A leucine on a target helix, cradled between two heavy-chain loops of the starting antibody, marks this site, with acidic residues and a short strand nearby. The target is a HicB-like antitoxin domain-containing protein from Bacillota, and the binder is an Fv. Every structure and outcome here is a computed prediction, with no experiment behind it.

Target sequence: MKIGYYAIFDYNEYDEKEEAYGISISFPDIPECISCARSEEEGLLMAQEALKLNTLTMQVYELPKMTPLKDINLKDNEKAFFISYNTEDIDLSEFTFYDDEGNVIFLQRK

Starting Fv: VH: QVQLKESGPGILQPSQTLSLTCSFSGFPPFLPAMTISWIRQPSGKGLEWLAHILLAGFKYYNPSLKSRLKISKDTSNNQVFLKITSVDTADTATYYCVQSPFDYWGQGTSVTVSS VL: DIVLTQSPGSLAVSLGQRATISCRASESVTSSGTSYVHWYQQKPGQPPKLLIYRALYRASGIPDRFSGSGSRTDFTLTINPVEADDVATYYCQQVKKRPLTFGAGTKLEIK

Predicted complex (target, then binder):
């Protein structure tokens, strides 16, 4: 199954004296899904990794609706990129999750 | 398994700087895309989000406390730090570090600012 | 800041009965058909434990007697039937907008 959402790349400097970073990344449809990058090329990879991490435990019915590009309001220093991945490309066995009792929980997607 | 553990000074006096450490282990392969947050809770009261840091480096602060907060990381030792400057008795709380998106919480560390 | 108002502040419920806890947001926390409200259970001396995420979905290992409902600004946690192990304080949290904010909590007791 293919999962895809628009990411917003914000090119404003945000706290450069702490780190030398140029891009903050957010997903309007998934507010908790955030990332950052030093370049646009790195940002496309980091955005995909963040999307995978934040959606890999979601069932199909849990997935937010995707906002089309025409409905996204971009600020002057922002760009939108469509970020996607195929769920078959993720090996869920690499993720071991435990419940409160210490039992192993495996992730499954319908 | 993912584990988080907070450590701190236990007791401070007003005007000192509170330094907290979150030590973590057992995370999946997407470590740089993970977020570590600091949340505090005064005894018998509610929860307050303080800051979070992406392990790739970006930082976000609660605006009401931003002038007193500094979050940082040491990824080589799997640690995230929080400093709160100029503490007073209102900063007395249990402090938690929390991993997102998987919602792992540390056990918390108690901090008391005594007069 | 998005303010979350929980009600009631406390409630006492008989074993086997239904408990209903409300969380109202000062502005919509729904985006793209998904509501970014979480519910936590907290027992004394323990960190909060996630019960319900994105308003509707039970976290792993949470029994189906816990359920969430609502959208936009009005959200409900339902515990039915209430068991003795449910004595705790319950918090809602919104994660749509920074700063992330919590409700003041609702203390559940058995009468």
């Amino acid at each position: 199954m293919k999962i895809g959402y628009y990411a917003i790349f914000d090119y404003n400097e945000y706290d450069e004296k702490e780190e030398a970073y140029g891009i903050s990344i957010s997903f309007p449809d998934i507010p908790e899904c955030i990332s950052c990058a030093r370049s646009e090329e790195e940002g496309l990879l980091m955005a995909q990794e963040a999307l995978k991490l934040n959606t890999l435990t979601m069932q199909v019915y849990e997935l937010p609706k995707m906002t089309p590009l025409k409905d996204i309001n971009l600020k002057d220093n922002e760009k939108a990129f469509f970020i996607s991945y195929n769920t078959e490309d993720i090996d869920l066995s690499e993720f071991t999750f435990y419940d409160d009792e210490g039992n192993v929980i495996f992730l499954q997607r319908k | 398994q993912v584990q988080l553990k907070e450590s701190g000074p236990g007791i401070l006096q007003p005007s000192q700087t509170l330094s907290l450490t979150c030590s973590f282990s057992g995370f999946p392969p997407f470590l740089p895309a993970m977020t570590i947050s600091w949340i505090r809770q005064p005894s018998g009261k509610g929860l307050e989000w303080l800051a979070h840091i992406l392990l790739a480096g970006f930082k976000y602060y609660n605006p009401s406390l931003k002038s007193r907060l500094k979050i940082s990381k040491d990824t080589s030792n799997n640690q995230v730090f929080l400093k709160i400057t100029s503490v007073d008795t209102a900063d007395t709380a249990t402090y938690y570090c929390v991993q997102s998106p998987f919602d792992y919480w540390g056990q918390g560390t108690s901090v008391t600012v005594s007069s | 800041d998005i303010v979350l108002t929980q009600s009631p502040g406390s409630l006492a419920v008989s074993l086997g009965q239904r408990a209903t806890i409300s969380c109202r947001a000062s502005e919509s926390v729904t985006s793209s058909g998904t509501s970014y409200v979480h519910w936590y259970q907290q027992k004394p001396g323990q960190p909060p434990k996630l019960l319900i995420y994105r308003a509707l979905y039970r976290a792993s290992g949470i029994p189906d007697r816990f359920s969430g409902s609502g959208s936009r600004t009005d959200f409900t946690l339902t515990i039915n039937p209430v068991e003795a192990d449910d004595v705790a304080t319950y918090y809602c949290q919104q994660v749509k907008k920074r700063p992330l904010t919590f409700g003041a909590g609702t203390k559940l007791e058995i009468k």

Binder residues carry HC (heavy chain) or LC (light chain), and unprefixed residues are the target's. Numbering is sequential along each chain. The baseline is the best design so far, initially the starting Fv.

The first candidate is HC Y60L with LC R54K. HC Tyr60 grazes Ser24 and Ile34, while LC Arg54, in CDR-L2, rests on Met58 and forms a salt bridge with Glu62. Of the two designs, the better predicted binder is the baseline. The leucine finds no lasting contact, the lysine pairs with Glu32 instead, and the pose shifts, costing contacts with Glu49, Phe95 and Tyr98. Charge alone may not replace arginine's reach.

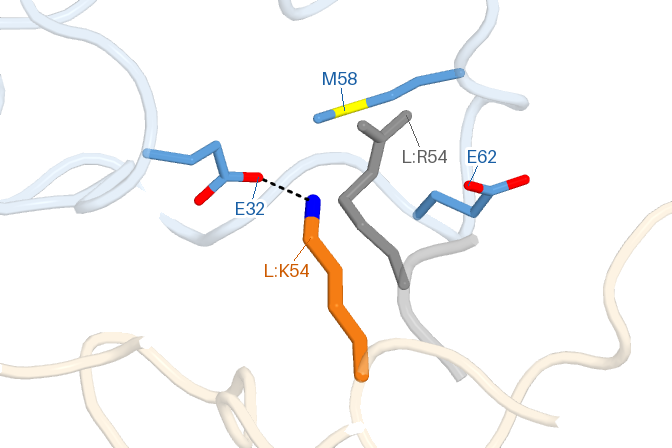
LC R54K near Glu32, Met58 and Glu62, with the old side chain gray, the new one orange and target residues blue. Dashes in these pictures mark polar contacts in a single prediction; the text goes by what most predictions agree on, which may be fewer bonds.

In HC P28S/F58Y, the CDR-H1 proline lies against Phe95, and the CDR-H2 phenylalanine touches Tyr14, Tyr21, Ile23, Ser24 and Cys36. Predicted affinity goes up, and this becomes the baseline. HC Ser28 makes a backbone-to-backbone hydrogen bond with Thr96, and HC Phe27 and HC Leu31 reach Phe97 and Phe95, respectively. HC Tyr58 keeps only Cys36. Replacing proline frees a backbone amide and may let the loop settle, though neither mutation is tested alone.

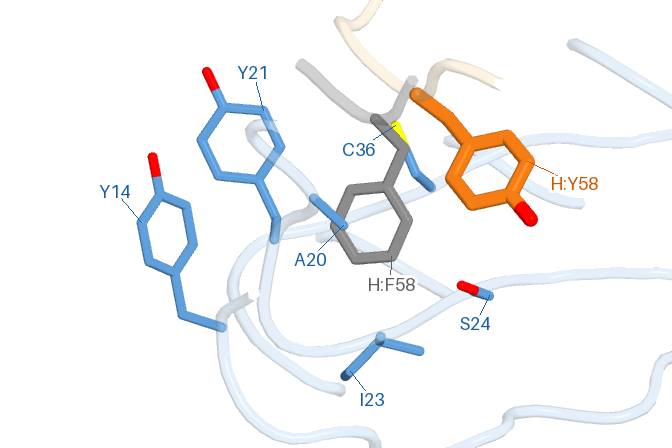
HC F58Y with Tyr14, Tyr21, Ile23, Ser24 and Cys36.

Next is HC A33Y with LC Y36R/R54N. HC Ala33 sits against Ala50, its backbone bonded to Glu49. LC Tyr36 covers Pro31 and hydrogen-bonds to the Asp29 backbone, and LC Arg54 pairs with Glu62. The combination seems to hurt predicted binding badly. No reliable pose emerges; crowding at the helix and the loss of two light-chain anchors are both plausible causes.

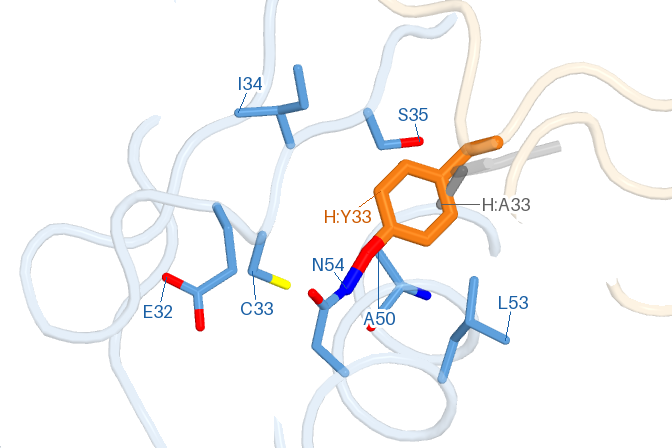
HC A33Y with Ile34, Ala50, Leu53 and Asn54.

HC P32I/L54R/G57L replaces a proline against Met46, a leucine against Ile34 and Ser35, and a glycine just reaching Cys36. It is expected to weaken binding sharply. The complex cannot be placed with confidence. Arginine probably suits the largely nonpolar strand patch poorly, and replacing proline and glycine could reshape both loops.

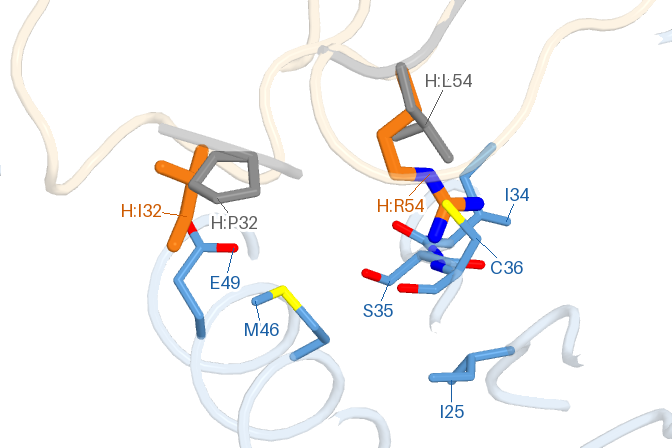
HC P32I/L54R, overlaid on the baseline pose, near Ile34, Ser35, Cys36 and Met46.

HC G57K with LC Y36R revisits the glycine beside Cys36 and the tyrosine over Pro31 and Asp29. The Fv is now predicted to bind far less readily. Its placement is again uncertain. Despite the nearby acids, arginine may be a poor substitute for a ring lying on proline, but the glycine mutation could be equally responsible.

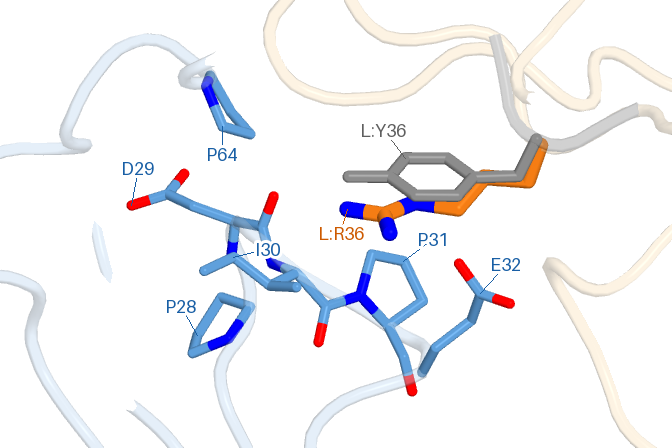
LC Y36R, overlaid on the baseline pose, near Asp29, Pro31 and Glu32.

HC F102Y with LC S32N alters a CDR-H3 ring touching Leu53, Phe97 and Leu107, and a CDR-L1 serine hydrogen-bonded to Asp29, Thr67 and, backbone to backbone, Lys65. Between baseline and candidate, the prediction favors the baseline. The tyrosine bonds to the Leu53 backbone and touches Thr57 and Phe97, but gives up nonpolar contact with both leucines. The asparagine loses Asp29. A hydroxyl may be unwelcome in that greasy pocket.

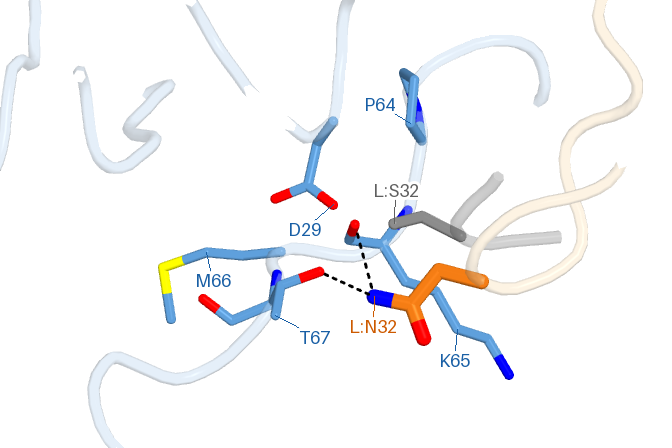
LC S32N with Asp29, Lys65 and Thr67.

LC R54N/Y57A changes the arginine paired with Glu62 and the tyrosine lying against Tyr61 and Glu62. Predicted affinity drops steeply. There is no dependable pose to inspect, but removing both a charge and a ring probably leaves CDR-L2 little grip on this helix.

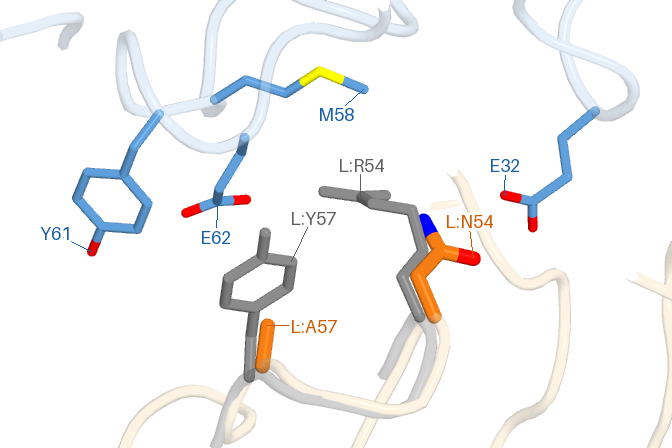
LC R54N/Y57A, overlaid on the baseline pose, near Met58, Tyr61 and Glu62.

HC S28D/L31M swaps the serine whose backbone pairs with Thr96 and the leucine against Phe95. In the prediction, this appears to damage binding severely. The aspartate only brushes Thr96, and the methionine touches Leu53 instead of Phe95. Both original contacts are gone, and a negative charge near Glu94 may add repulsion.

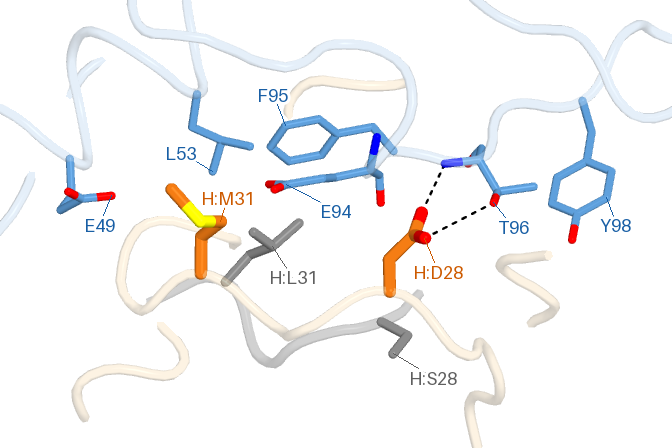
HC S28D/L31M with Leu53, Glu94, Phe95 and Thr96.

LC H38R/Y53K/Y57K puts basic residues in place of a histidine hydrogen-bonded to Glu32, a framework tyrosine bonded to Glu62, and the tyrosine against Tyr61 and Glu62. The expected effect is weaker binding. LC Arg38 and LC Lys57 form salt bridges with Glu32 and Glu62, respectively, but LC Lys53 merely skims Thr57 and the Tyr61 contact disappears. Exposed ion pairs probably do not repay the loss of two rings.

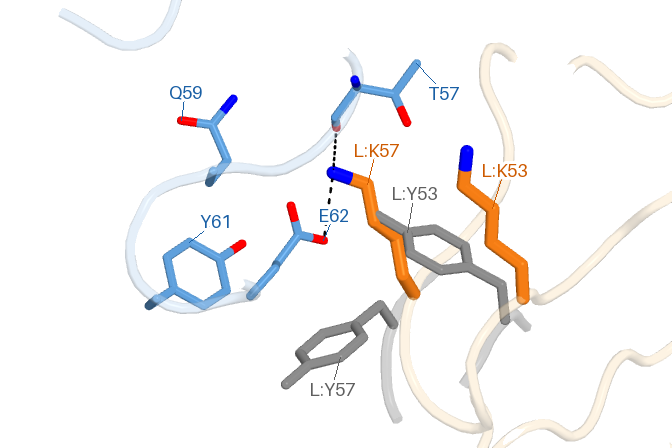
LC Y53K/Y57K with Thr57, Tyr61 and Glu62.

HC A56G with LC S32R/Y57T changes an alanine at the edge of Tyr21 and Cys36, the serine bonded to Asp29, Lys65 and Thr67, and the tyrosine beside Tyr61. This Fv is modelled to bind much less readily. No convincing pose results. Arginine may crowd the Lys65 loop, and threonine offers Tyr61 little surface.

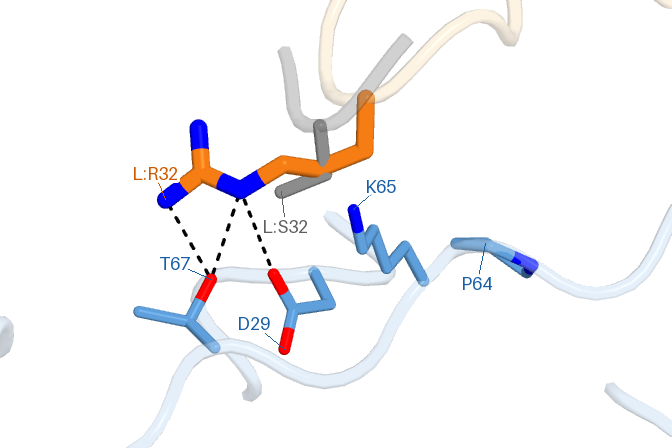
LC S32R with Asp29, Pro64, Lys65 and Thr67.

HC L54I/G57D concerns the leucine on Ile34 and Ser35 and the glycine near Cys36. Of the pair, the baseline is the stronger predicted binder. The isoleucine keeps both contacts, the aspartate lightly meets Cys36 and Arg38, and LC Arg54 gains a salt bridge with Glu32. These contacts do not explain the decline; the loop may need glycine's backbone freedom.

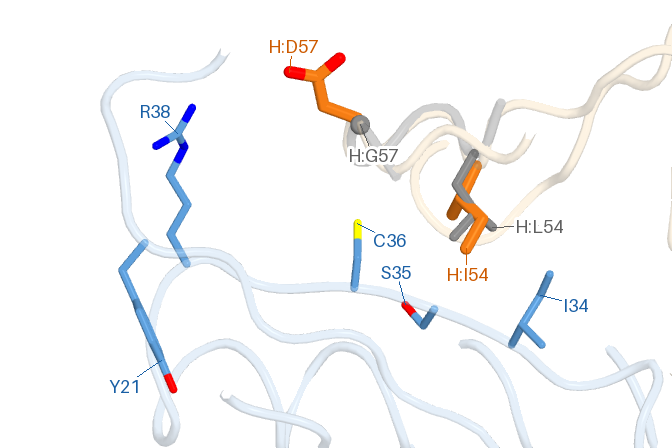
HC L54I/G57D with Ile34, Ser35, Cys36 and Arg38.

HC K59N with LC Y57R replaces a lysine paired with Glu19 and the tyrosine against Tyr61 and Glu62. Computed affinity falls a long way. The asparagine has no stable partner. The arginine bridges to Glu62 but loses Tyr61, and LC Tyr53 no longer hydrogen-bonds to Glu62. Every candidate lacking LC Tyr57 has fared worse, suggesting that its ring matters more than a charge there.

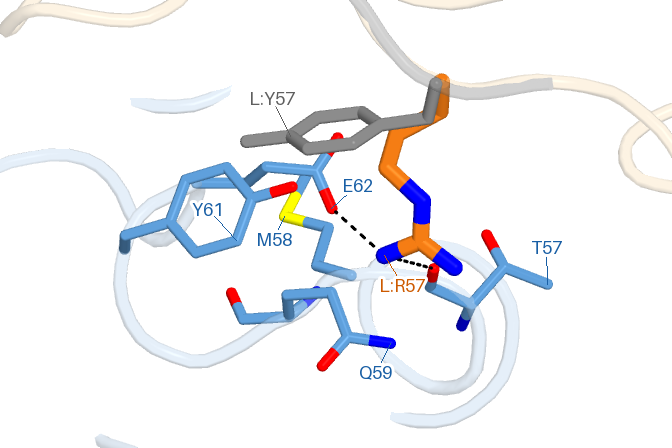
LC Y57R near Tyr61 and Glu62, with the baseline Fv overlaid on the candidate's pose.

In HC M34I/P101Y, the methionine grazes Leu53, and the CDR-H3 proline sits on Leu53 and Asn54. The mutations look harmful to predicted binding. The isoleucine remains peripheral. The tyrosine keeps the proline's contacts and adds hydrogen bonds with Leu53 and Arg109, but HC Phe102 loses Leu53. The larger ring may displace its neighbor.

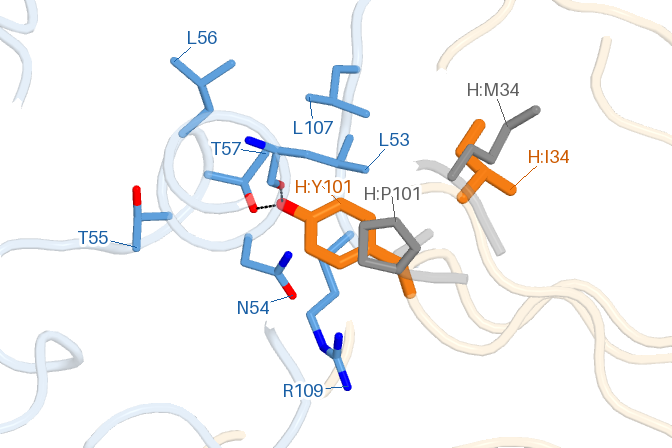
HC M34I/P101Y with Leu53, Asn54 and Arg109.

HC T35I/Y58A changes a threonine with no consistent target contact and the tyrosine on Cys36. It is expected to improve binding and becomes the baseline. HC Ile35 reaches Ile34, HC Ala58 still touches Cys36, and HC Leu54 regains that cysteine, although HC Phe27 leaves Phe97. The ring is evidently dispensable, and closer aliphatic contact with the strand is the likely benefit.

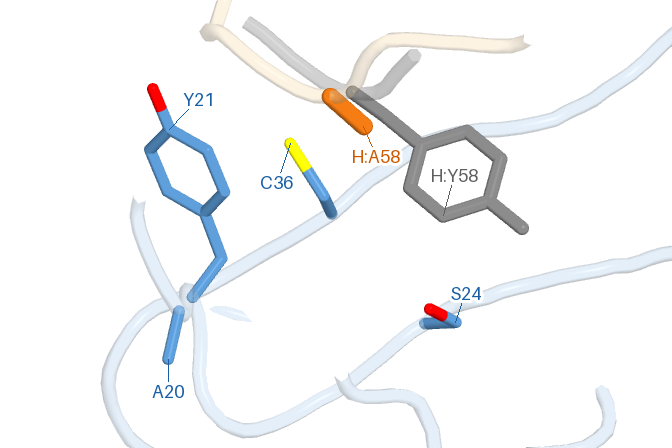
HC Y58A with Tyr21, Ser24 and Cys36.

LC S31A/S32G/K96Y replaces a serine bonded to the Pro28 backbone, the serine bonded to Asp29, Lys65 and Thr67, and a CDR-L3 lysine against Pro31. The Fv is predicted to bind more readily, so all three carry forward. The alanine lies against Asp29 and Pro31, the glycine keeps only the backbone bond with Lys65, and the tyrosine covers Pro31. LC Lys49 also forms a salt bridge with Asp100. Nonpolar cover for Pro31 may outweigh the lost hydrogen bonds.

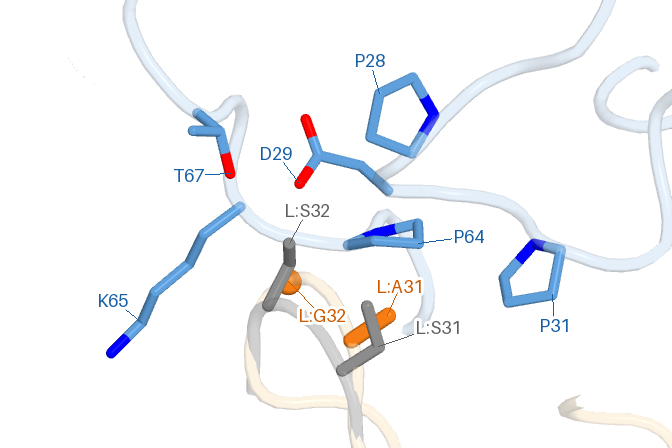
LC S31A/S32G with Pro28, Asp29, Pro31, Lys65 and Thr67.

HC F27K/A56L swaps a ring now resting on Glu94 and an alanine just within reach of Cys36 and Met46. The better binder in the prediction is the baseline. The leucine contacts Tyr21, Cys36 and Met46, but the lysine only grazes Thr96, and HC Phe30 loses Ile90. Poorer seating of CDR-H1 may outweigh the added contacts.

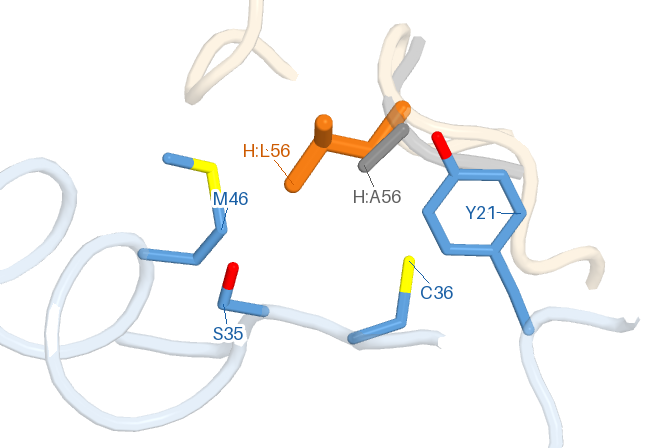
HC A56L with Tyr21, Cys36 and Met46.

The best design overall carries HC P28S/T35I/F58A and LC S31A/S32G/K96Y. It is predicted to bind far better than the start, with a confidently modelled interface.

Final Fv: VH: QVQLKESGPGILQPSQTLSLTCSFSGFSPFLPAMIISWIRQPSGKGLEWLAHILLAGAKYYNPSLKSRLKISKDTSNNQVFLKITSVDTADTATYYCVQSPFDYWGQGTSVTVSS VL: DIVLTQSPGSLAVSLGQRATISCRASESVTAGGTSYVHWYQQKPGQPPKLLIYRALYRASGIPDRFSGSGSRTDFTLTINPVEADDVATYYCQQVYKRPLTFGAGTKLEIK

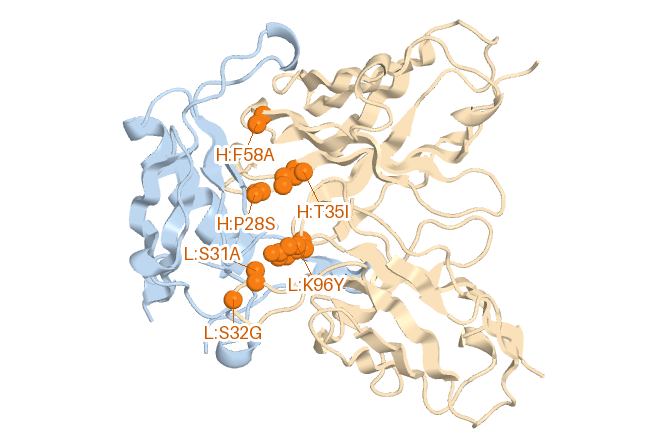
The final complex, with the target pale blue, the binder pale orange and side chains that differ from the start as orange spheres.

The predictions favor nonpolar cover for three target patches, with the caveat that no mutation is tested alone. Leu53, Phe95 and Phe97 take the rings of HC Phe30 and HC Phe102, supported by compact HC Ala33 and HC Pro101. The strand from Ile34 to Cys36 suits aliphatic HC Ile35, HC Leu54 and HC Ala58. Pro31 suits LC Ala31, LC Tyr36 and LC Tyr96, while LC Gly32 pairs with the Lys65 backbone.

At Tyr61 and Glu62, the favored arrangement is LC Arg54 with LC Tyr53 and LC Tyr57, combining a salt bridge with aromatic contact. LC His38 serves Glu32, and LC Lys49 serves Asp100. The predictions argue against trading interface rings for basic residues simply because the target is acidic, adding an acid at HC 28, enlarging LC 32 or HC 101, or replacing HC Gly57.